User: The target is a sulfurtransferase TusA family protein from Thalassotalea: MADFLVYDGRNDKCPLPLVTTKLLLKKLASGEKAVVHLKDPGSLADIPAWLQTQRVRICQKTNADASVTLTITKE

The starting antibody Fv, numbered sequentially along each chain, is: VH: EVKLLESGGGLVQPGGSLKLSCAASGFTIRDYFMNWVRQAPGKGLEWIGEIIPFSNIANYTPSLKDKFIISRDNAKNTLYLQMIKVRSEDTALYYCVREDYDTASLASWGQGTLVTVSA VL: QAVVTQESALTTSPGETVTLTCRSSTGAVADRYSANWVQEKPDHLFTGLIGGTSNRFPGVPARFSGSLIGDKAALTITGAQTEDEAIYFCALSYSSSSVFGGGTKLTVL

Computed backbone of the complex, before any changes:
């Protein structure tokens, strides 16, 4: 059973990445994990800020191609 | 149980190429940041780079970017390190390392494979 | 790229508390880095101890703790044991890069 959901939003623009990430979080049960890839500047500001208000643990990395990878664990 | 088994090390001449493998078991390699780290004889540890979960993008120590290619085969659950035009300074133990998901830290280590570059 | 500095060697005794430190050349650890502590025992056996500066990995003895002290990351061993004699590496991570310190040889006599 896959414990990981993935959303590759590197080619998507605001507001699609935020909407998609919100829907992804609703699918996660406690302890389940998601990977989100982002590149849109608005999304890079908005999504981490929104995640800070949620019951999740996150790590953020900026990659060599200027994209960002978020690893999310739902509490 | 998470297990990482490196292989493919050995003797290689300067200017040669070598591809190292890391067979993973107990988890799906696609889902994690996977890393290569090396230790030259009598030296400390040097982080080489990582490959991104669910992607073929890799991040490298800047000075090592043109010397290595990190890739994986998700069907074989195997991580690779391609070494390019090796030099004597590349003699080292090479370790496969899985990052901890919640801390992005080098948590689970293999036992290493030895590469010796000798003329 | 940052230079990460650790004590080259420390000596302690069984039952004593010892603190290892890890400093970056590019600023305070708390401001931009996550610290990872790794133990090397004989025959090049590496074990992760602490990630995210203070989070102990499963199976790591409770005597190991990670923290920040001033501008440095710190690994504290409370009640050192003879089997804790090892080399301890700090890695400081920023964005998607990690840099190791030179390692601290801990002797327990």
């Amino acid at each position: 059973m896959a414990d990981f959901l993935v959303y590759d939003g590197r080619n998507d623009k605001c507001p699609l990445p935020l909407v998609t990430t919100k829907l992804l979080l609703k699918k996660l049960a406690s302890g389940e994990k998601a990977v989100v890839h982002l590149k849109d500047p608005g999304s890079l500001a908005d999504i981490p800020a929104w995640l800070q208000t949620q019951r999740v643990r996150i790590c953020q990395k900026t990659n060599a191609d200027a994209s960002v990878t978020l690893t999310i664990t739902k509490e | 149980e998470v297990k990482l088994l490196e292989s493919g090390g050995g003797l290689v001449q300067p200017g040669g190429s070598l591809k190292l493998s890391c067979a993973a078991s107990g988890f799906t390699i696609r889902d994690y940041f996977m890393n290569w780290v090396r230790q030259a004889p009598g030296k400390g540890l040097e982080w080489i780079g990582e490959i991104i979960p669910f992607s073929n993008i890799a991040n490298y120590t800047p000075s090592l970017k043109d010397k290595f290619i990190i890739s994986r085969d998700n069907a074989k659950n195997t991580l690779y390190l391609q070494m390019i035009k090796v030099r004597s300074e590349d003699t080292a133990l090479y370790y496969c390392v899985r990052e901890d998901y919640d801390t992005a830290s080098l948590a689970s280590w293999g036992q290493g494979t030895l590469v010796t570059v000798s003329a | 790229q940052a230079v990460v500095t650790q004590e080259s060697a420390l000596t302690t005794s069984p039952g004593e508390t010892v603190t290892l430190t890890c400093r970056s050349s590019t600023g305070a650890v708390a401001d931009r880095y996550s610290a990872n502590w790794v133990q090397e025992k004989p025959d090049h056996l590496f074990t992760g101890l602490i990630g995210g500066t203070s989070n102990r990995f499963p199976g790591v003895p409770a005597r190991f703790s990670g923290s920040l002290i001033g501008d440095k990351a710190a690994l504290t061993i409370t009640g050192a044991q003879t089997e804790d004699e090892a080399i301890y590496f700090c890695a400081l991570s920023y964005s998607s890069s990690s840099v190791f310190g030179g390692g601290t040889k801990l002797t327990v006599l």

Expert: All structures and binding effects here are predictions, and experiments might show something different.

User: What happens with VH Y32R, VH F33Y and VL S95G?

Expert: Predicted binding is weaker, so the start remains the baseline. VH Arg32 only grazes target Phe4, where tyrosine packed. VH Tyr33 keeps the old contact with target Lys61 but loses Thr69, and VL Gly95 lacks the hydroxyl that bonded to the target's Thr62 backbone. Contacts shift at VH Tyr101 too, so no single swap can be blamed.

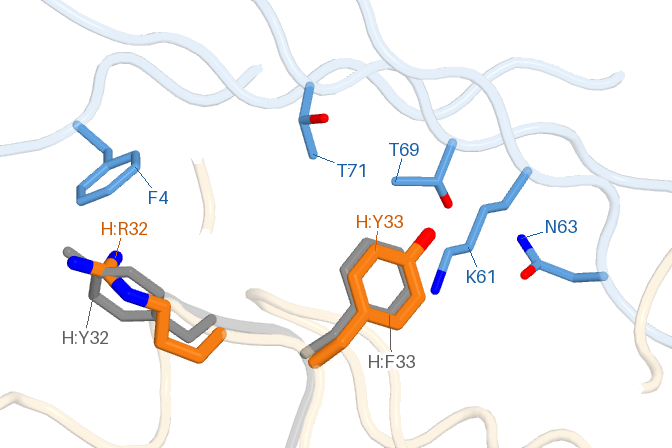
VH F33Y and Y32R near target Phe4, Lys61 and Thr69, with old side chains gray, new ones orange and target residues blue. Only one of the repeated predictions is pictured each time, with dashes for its possible hydrogen bonds; the description keeps to bonds found in a majority of the models.

User: What about VH F33Q and Y101W?

Expert: The pair is computed to be strongly unfavorable, with no reliable binding arrangement. In the baseline, VH Phe33 rests against target Lys61 and Thr69, while VH Tyr101 fits among target Phe4, Lys33, Val35 and Thr71 and hydrogen-bonds to the Ala34 backbone. Glutamine gives up a flat packing surface, and tryptophan may be too bulky.

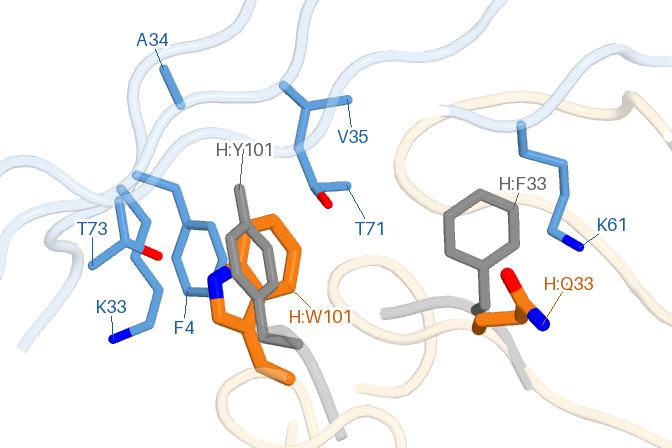
VH Y101W and F33Q beside target Phe4, Lys33, Val35 and Lys61.

User: And VH F33N, F54L and T103L?

Expert: This variant is expected to be a much weaker binder and cannot be placed with confidence. It removes the VH Phe33 ring along with that of VH Phe54, which covers the target's hydrophobic Phe4, Val6 and Val35. Those losses probably matter more than replacing VH Thr103, which only brushes target Cys59.

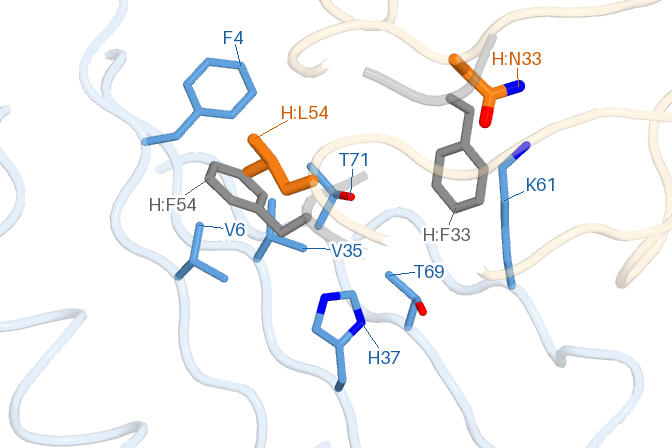
VH F54L and F33N with target Phe4, Val6, Val35 and Lys61.

User: How do VH Y32V, A58S and A104I fare?

Expert: They are computed to be unfavorable. VH Val32 loses hold of target Phe4, and VH Ser58 stays as peripheral as alanine. VH Ile104 extends alanine's contact with target Cys59 to Gln60, Lys61 and Thr71, but VH Pro53 and Tyr101 both come off target Val35. Extra bulk in one place may disturb the fit elsewhere.

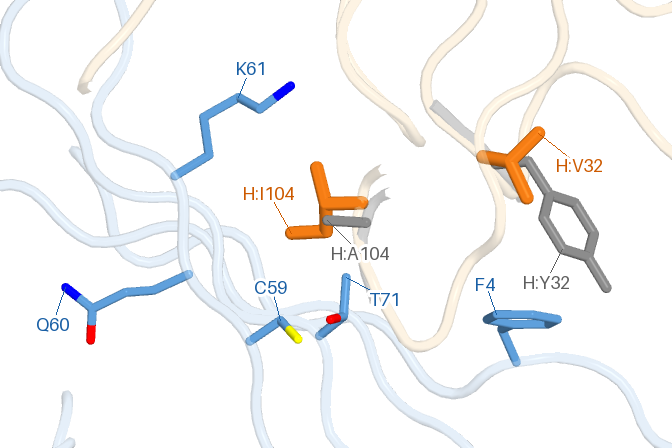
VH A104I and Y32V near target Phe4, Cys59, Gln60 and Lys61.

User: What do VH F33E, P53M and I57E do?

Expert: Predicted binding is far weaker, and the new contacts are uncertain. VH Pro53 normally sits against target Val35, its backbone bonded to His37, and flexible methionine may loosen that loop. The glutamates replace the VH Phe33 ring and VH Ile57, which lies near both Arg10 and Asp65 of the target, so a charge there could meet attraction or repulsion.

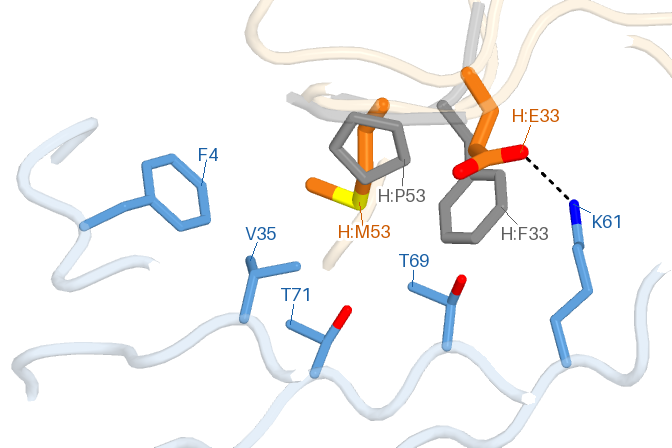
VH P53M and F33E beside target Val35, Lys61 and Thr69.

User: What about VH D102E with VL S95K?

Expert: These swaps are computed to be highly unfavorable and leave no dependable pose. VH Asp102 forms a salt bridge with target Arg57 and a hydrogen bond with Thr73, while VL Ser95 bonds to the target's Thr62 backbone. Glutamate keeps the charge, so its extra reach, the long lysine, or both may be at fault.

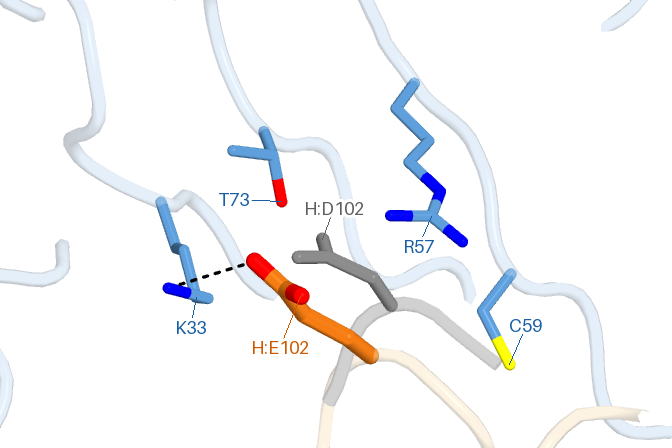
VH D102E among target Lys33, Arg57, Cys59 and Thr73.

User: And VH I57T, VH D102S and VL S96E?

Expert: The variant is expected to be a weaker binder. VH Thr57 gains a hydrogen bond to target Arg10. VL Glu96 bonds to target Thr62 through its backbone and leans on Asn63, though VL Ser95 loses its own bond. VH Ser102 gives up aspartate's links to target Arg57 and Thr73, which plausibly outweighs the gains.

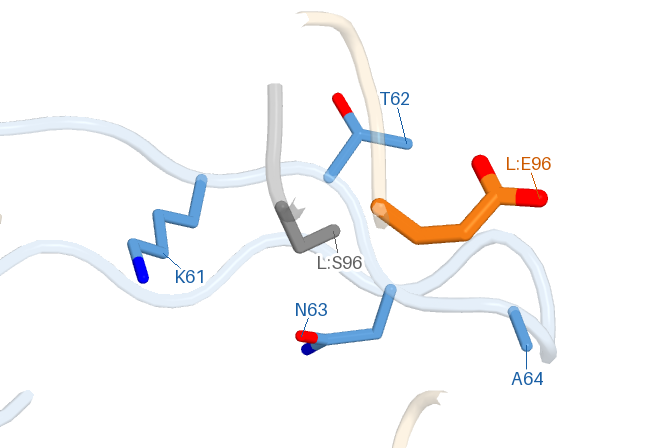
VL S96E beside target Thr62, Asn63 and Ala64.

User: How about VH F54Y and I57L?

Expert: Predicted binding is stronger, and both swaps enter the baseline. VH Tyr54 preserves the aromatic cover over target Phe4, Val6 and Val35. VH Leu57 settles against target Asn63 and Asp65, where isoleucine made little contact, and VL Ser96 gains a backbone-to-backbone bond with target Thr62. Leucine's different branching may fit better, although neither swap is tested alone.

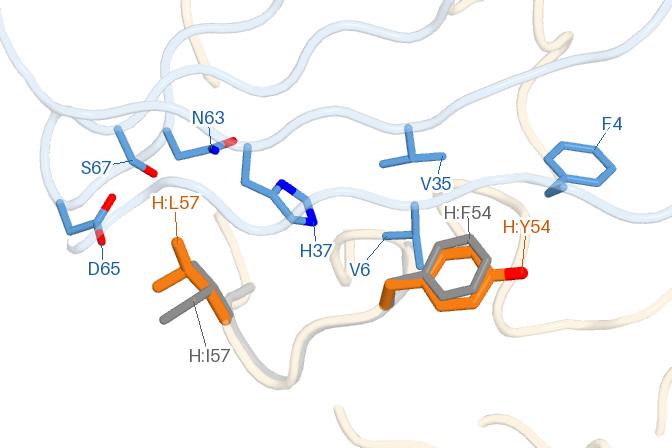
VH F54Y and I57L with target Phe4, Val6, Val35, Asn63 and Asp65.

User: What happens with VH Y32L, VH T103I and VL S96A?

Expert: The set is computed to be favorable, and all three are carried into the baseline. VL Ala96 keeps the backbone bond to target Thr62, which needs no hydroxyl, and adds packing against Asn63 and Ala64. VH Ile103 hardly meets target Cys59, like threonine before it. VH Leu32 loses target Phe4, suggesting that contact is dispensable.

Elsewhere, VH Asp102 gains a salt bridge to target Lys33 and VH Ala104 reaches target Lys61, while some packing fades, including VH Leu57 against target Asn63. The credit cannot be divided among the swaps.

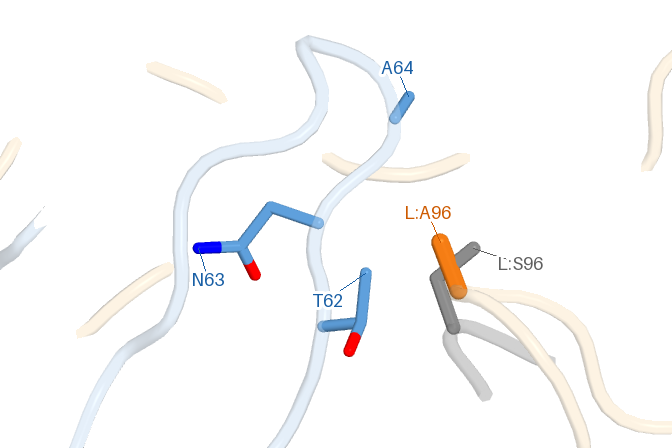
VL S96A next to target Thr62, Asn63 and Ala64.

User: What do VH E50R and P53M do?

Expert: Predicted binding is much weaker than the updated baseline's, without a trustworthy pose. VH Glu50 pairs with target Lys61, so arginine probably turns attraction into repulsion. Losing VH Pro53 may also disturb its backbone bond to target His37.

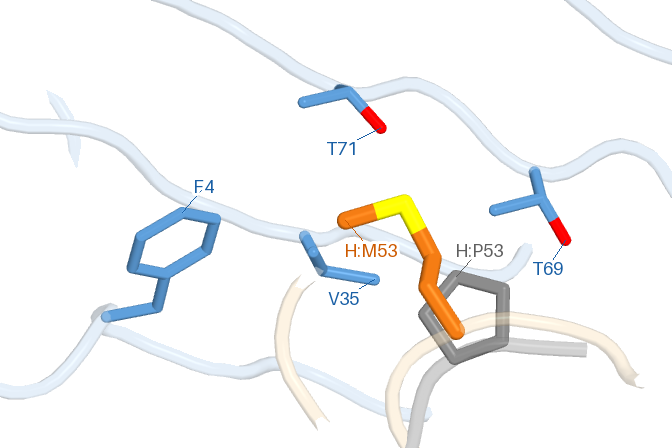
VH P53M overlaid on the baseline pose, near target Phe4, Val35 and Thr69.

User: And VH R30Y, P53N and Y54F?

Expert: This is expected to be a far weaker binder, and its placement is unresolved. In the baseline, VH Arg30 forms a salt bridge with target Asp3, which tyrosine cannot replace. VH Phe54 packed well in the starting design, so suspicion falls more on the lost charge and the lost rigidity of VH Pro53.

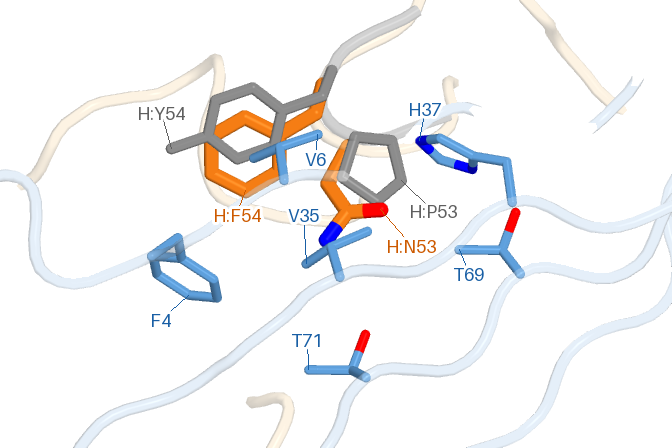
VH Y54F and P53N beside target Phe4, Val6, Val35 and His37.

User: How do VH F33N and Y101L fare?

Expert: They are computed to be very unfavorable, yielding no convincing complex. The swaps remove one ring from target Lys61 and Thr69 and another from target Phe4 and Lys33. Aromatic faces suit a lysine's hydrocarbon stem, and smaller side chains probably cover it poorly.

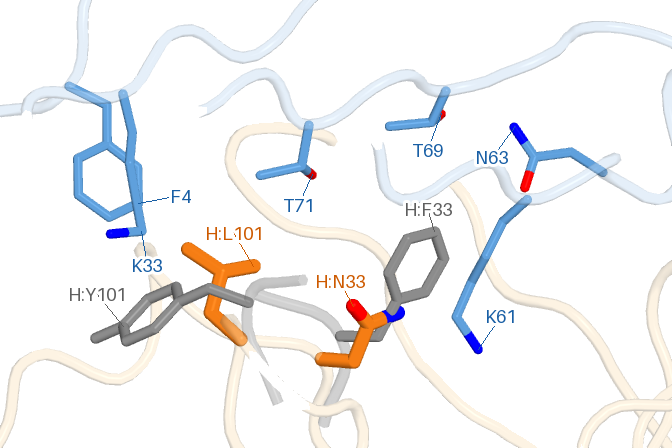
VH Y101L and F33N with target Phe4, Lys33, Lys61 and Thr69.

User: What about VH Y54H, E99Q and D102Y?

Expert: Predicted binding is far weaker, and the new geometry is unclear. VH Glu99 pairs with target Lys61, and VH Asp102 with target Lys33 and Arg57, so neutralizing both likely costs a lot. VH His54 also offers the hydrophobic patch a smaller, more polar ring.

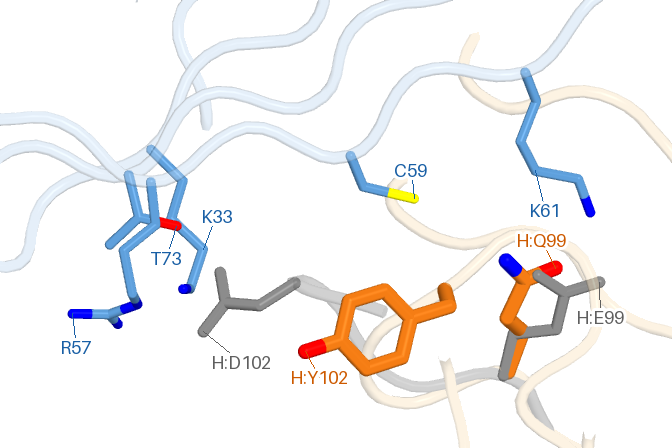
VH D102Y and E99Q overlaid on the baseline pose, near target Lys33, Arg57 and Lys61.

User: And VH F33L, Y54N and L57H?

Expert: The variant is expected to be a much weaker binder, with no settled pose. VH Leu33 stays hydrophobic but lacks the ring that met target Lys61, and polar VH Asn54 seems ill suited to target Phe4, Val6 and Val35. VH Leu57 now only skims target Arg10 and Asp65, so its replacement may matter less.

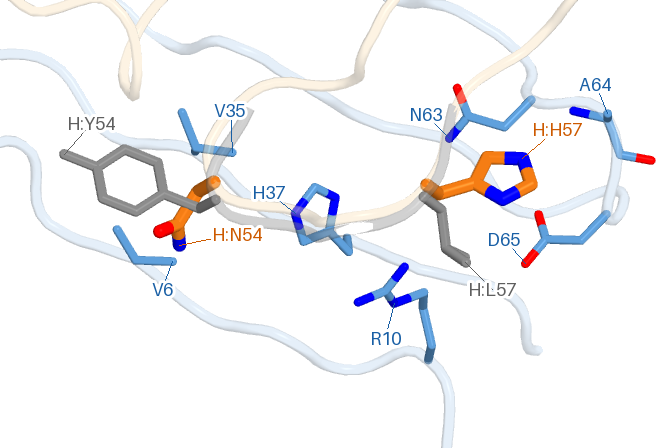
VH Y54N and L57H overlaid on the baseline pose, near target Val6, Arg10, Val35 and Asp65.

User: What happens with VH R30Y and S55D?

Expert: The pair is computed to be unfavorable. VH Tyr30 forfeits the salt bridge to target Asp3. VH Asp55 turns serine's hydrogen bond with target Arg10 into a salt bridge, but also sits close to target Asp8, where repulsion may cancel the benefit.

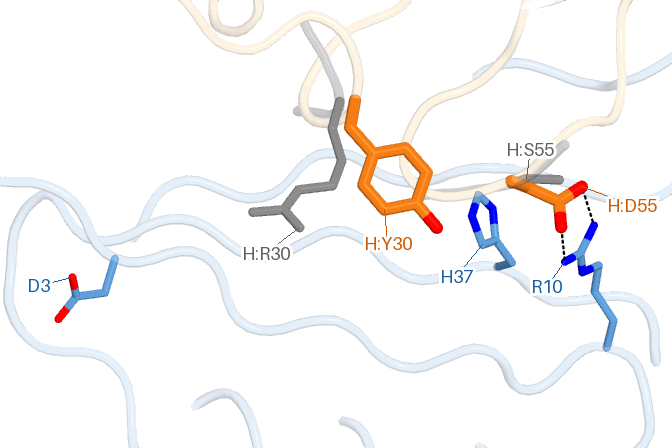
VH S55D and R30Y with target Asp3, Arg10 and His37.

User: How about VH I52L, VH N59S and VL S95E?

Expert: Predicted binding is much weaker. VH Leu52 retains target Asn63 and adds His37, while VL Glu95, like serine, scarcely reaches target Thr62. The shorter VH Ser59 keeps the bond to the target's Ala64 backbone but loses both packing and a hydrogen bond with Asn63. That may contribute, though the contacts do not fully explain so large a drop.

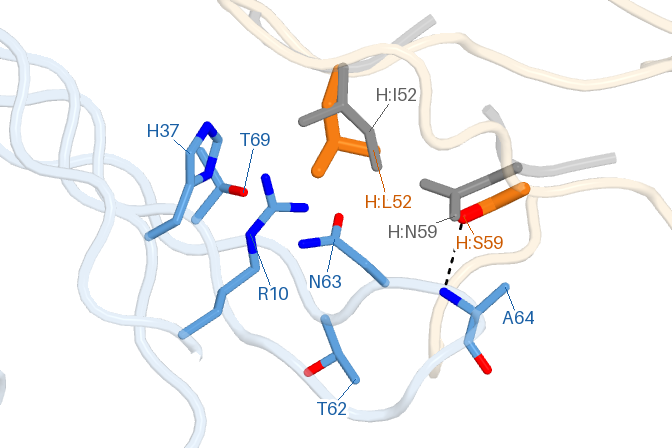
VH I52L and N59S beside target His37, Asn63 and Ala64.

User: Which design is best overall?

Expert: The baseline carrying VH Y32L, F54Y, I57L and T103I with VL S96A is expected to be a far stronger binder than the start, and its interface is confidently modelled: VH: EVKLLESGGGLVQPGGSLKLSCAASGFTIRDLFMNWVRQAPGKGLEWIGEIIPYSNLANYTPSLKDKFIISRDNAKNTLYLQMIKVRSEDTALYYCVREDYDIASLASWGQGTLVTVSA VL: QAVVTQESALTTSPGETVTLTCRSSTGAVADRYSANWVQEKPDHLFTGLIGGTSNRFPGVPARFSGSLIGDKAALTITGAQTEDEAIYFCALSYSASSVFGGGTKLTVL

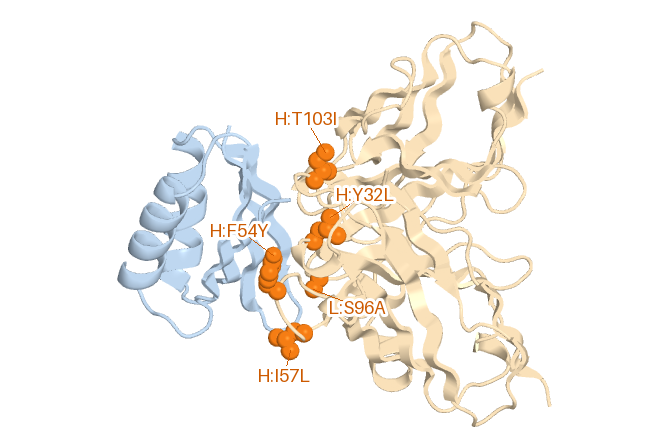
The final complex, with the target pale blue, the binder pale orange and side chains that differ from the start as orange spheres.

User: What does this target want from a binder?

Expert: The predictions favor aromatic rings supported by well-placed charges, though the grouped swaps make each preference an inference. The rings are VH Phe33 against target Lys61 and Thr69, VH Tyr54 or Phe54 over target Phe4, Val6 and Val35, and VH Tyr101 against target Phe4 and Lys33. The charges are VH Glu50 and Glu99 for target Lys61, VH Asp102 for target Lys33 and Arg57, and VH Arg30 for target Asp3.

Around these, they favor a rigid VH Pro53, a neutral VH Ser55, the amide of VH Asn59 at target Asn63, and small side chains at VH Ala104 and VL Ala96. They disfavor removing the rings, neutralizing or reversing the paired charges, and putting an acid near target Asp8.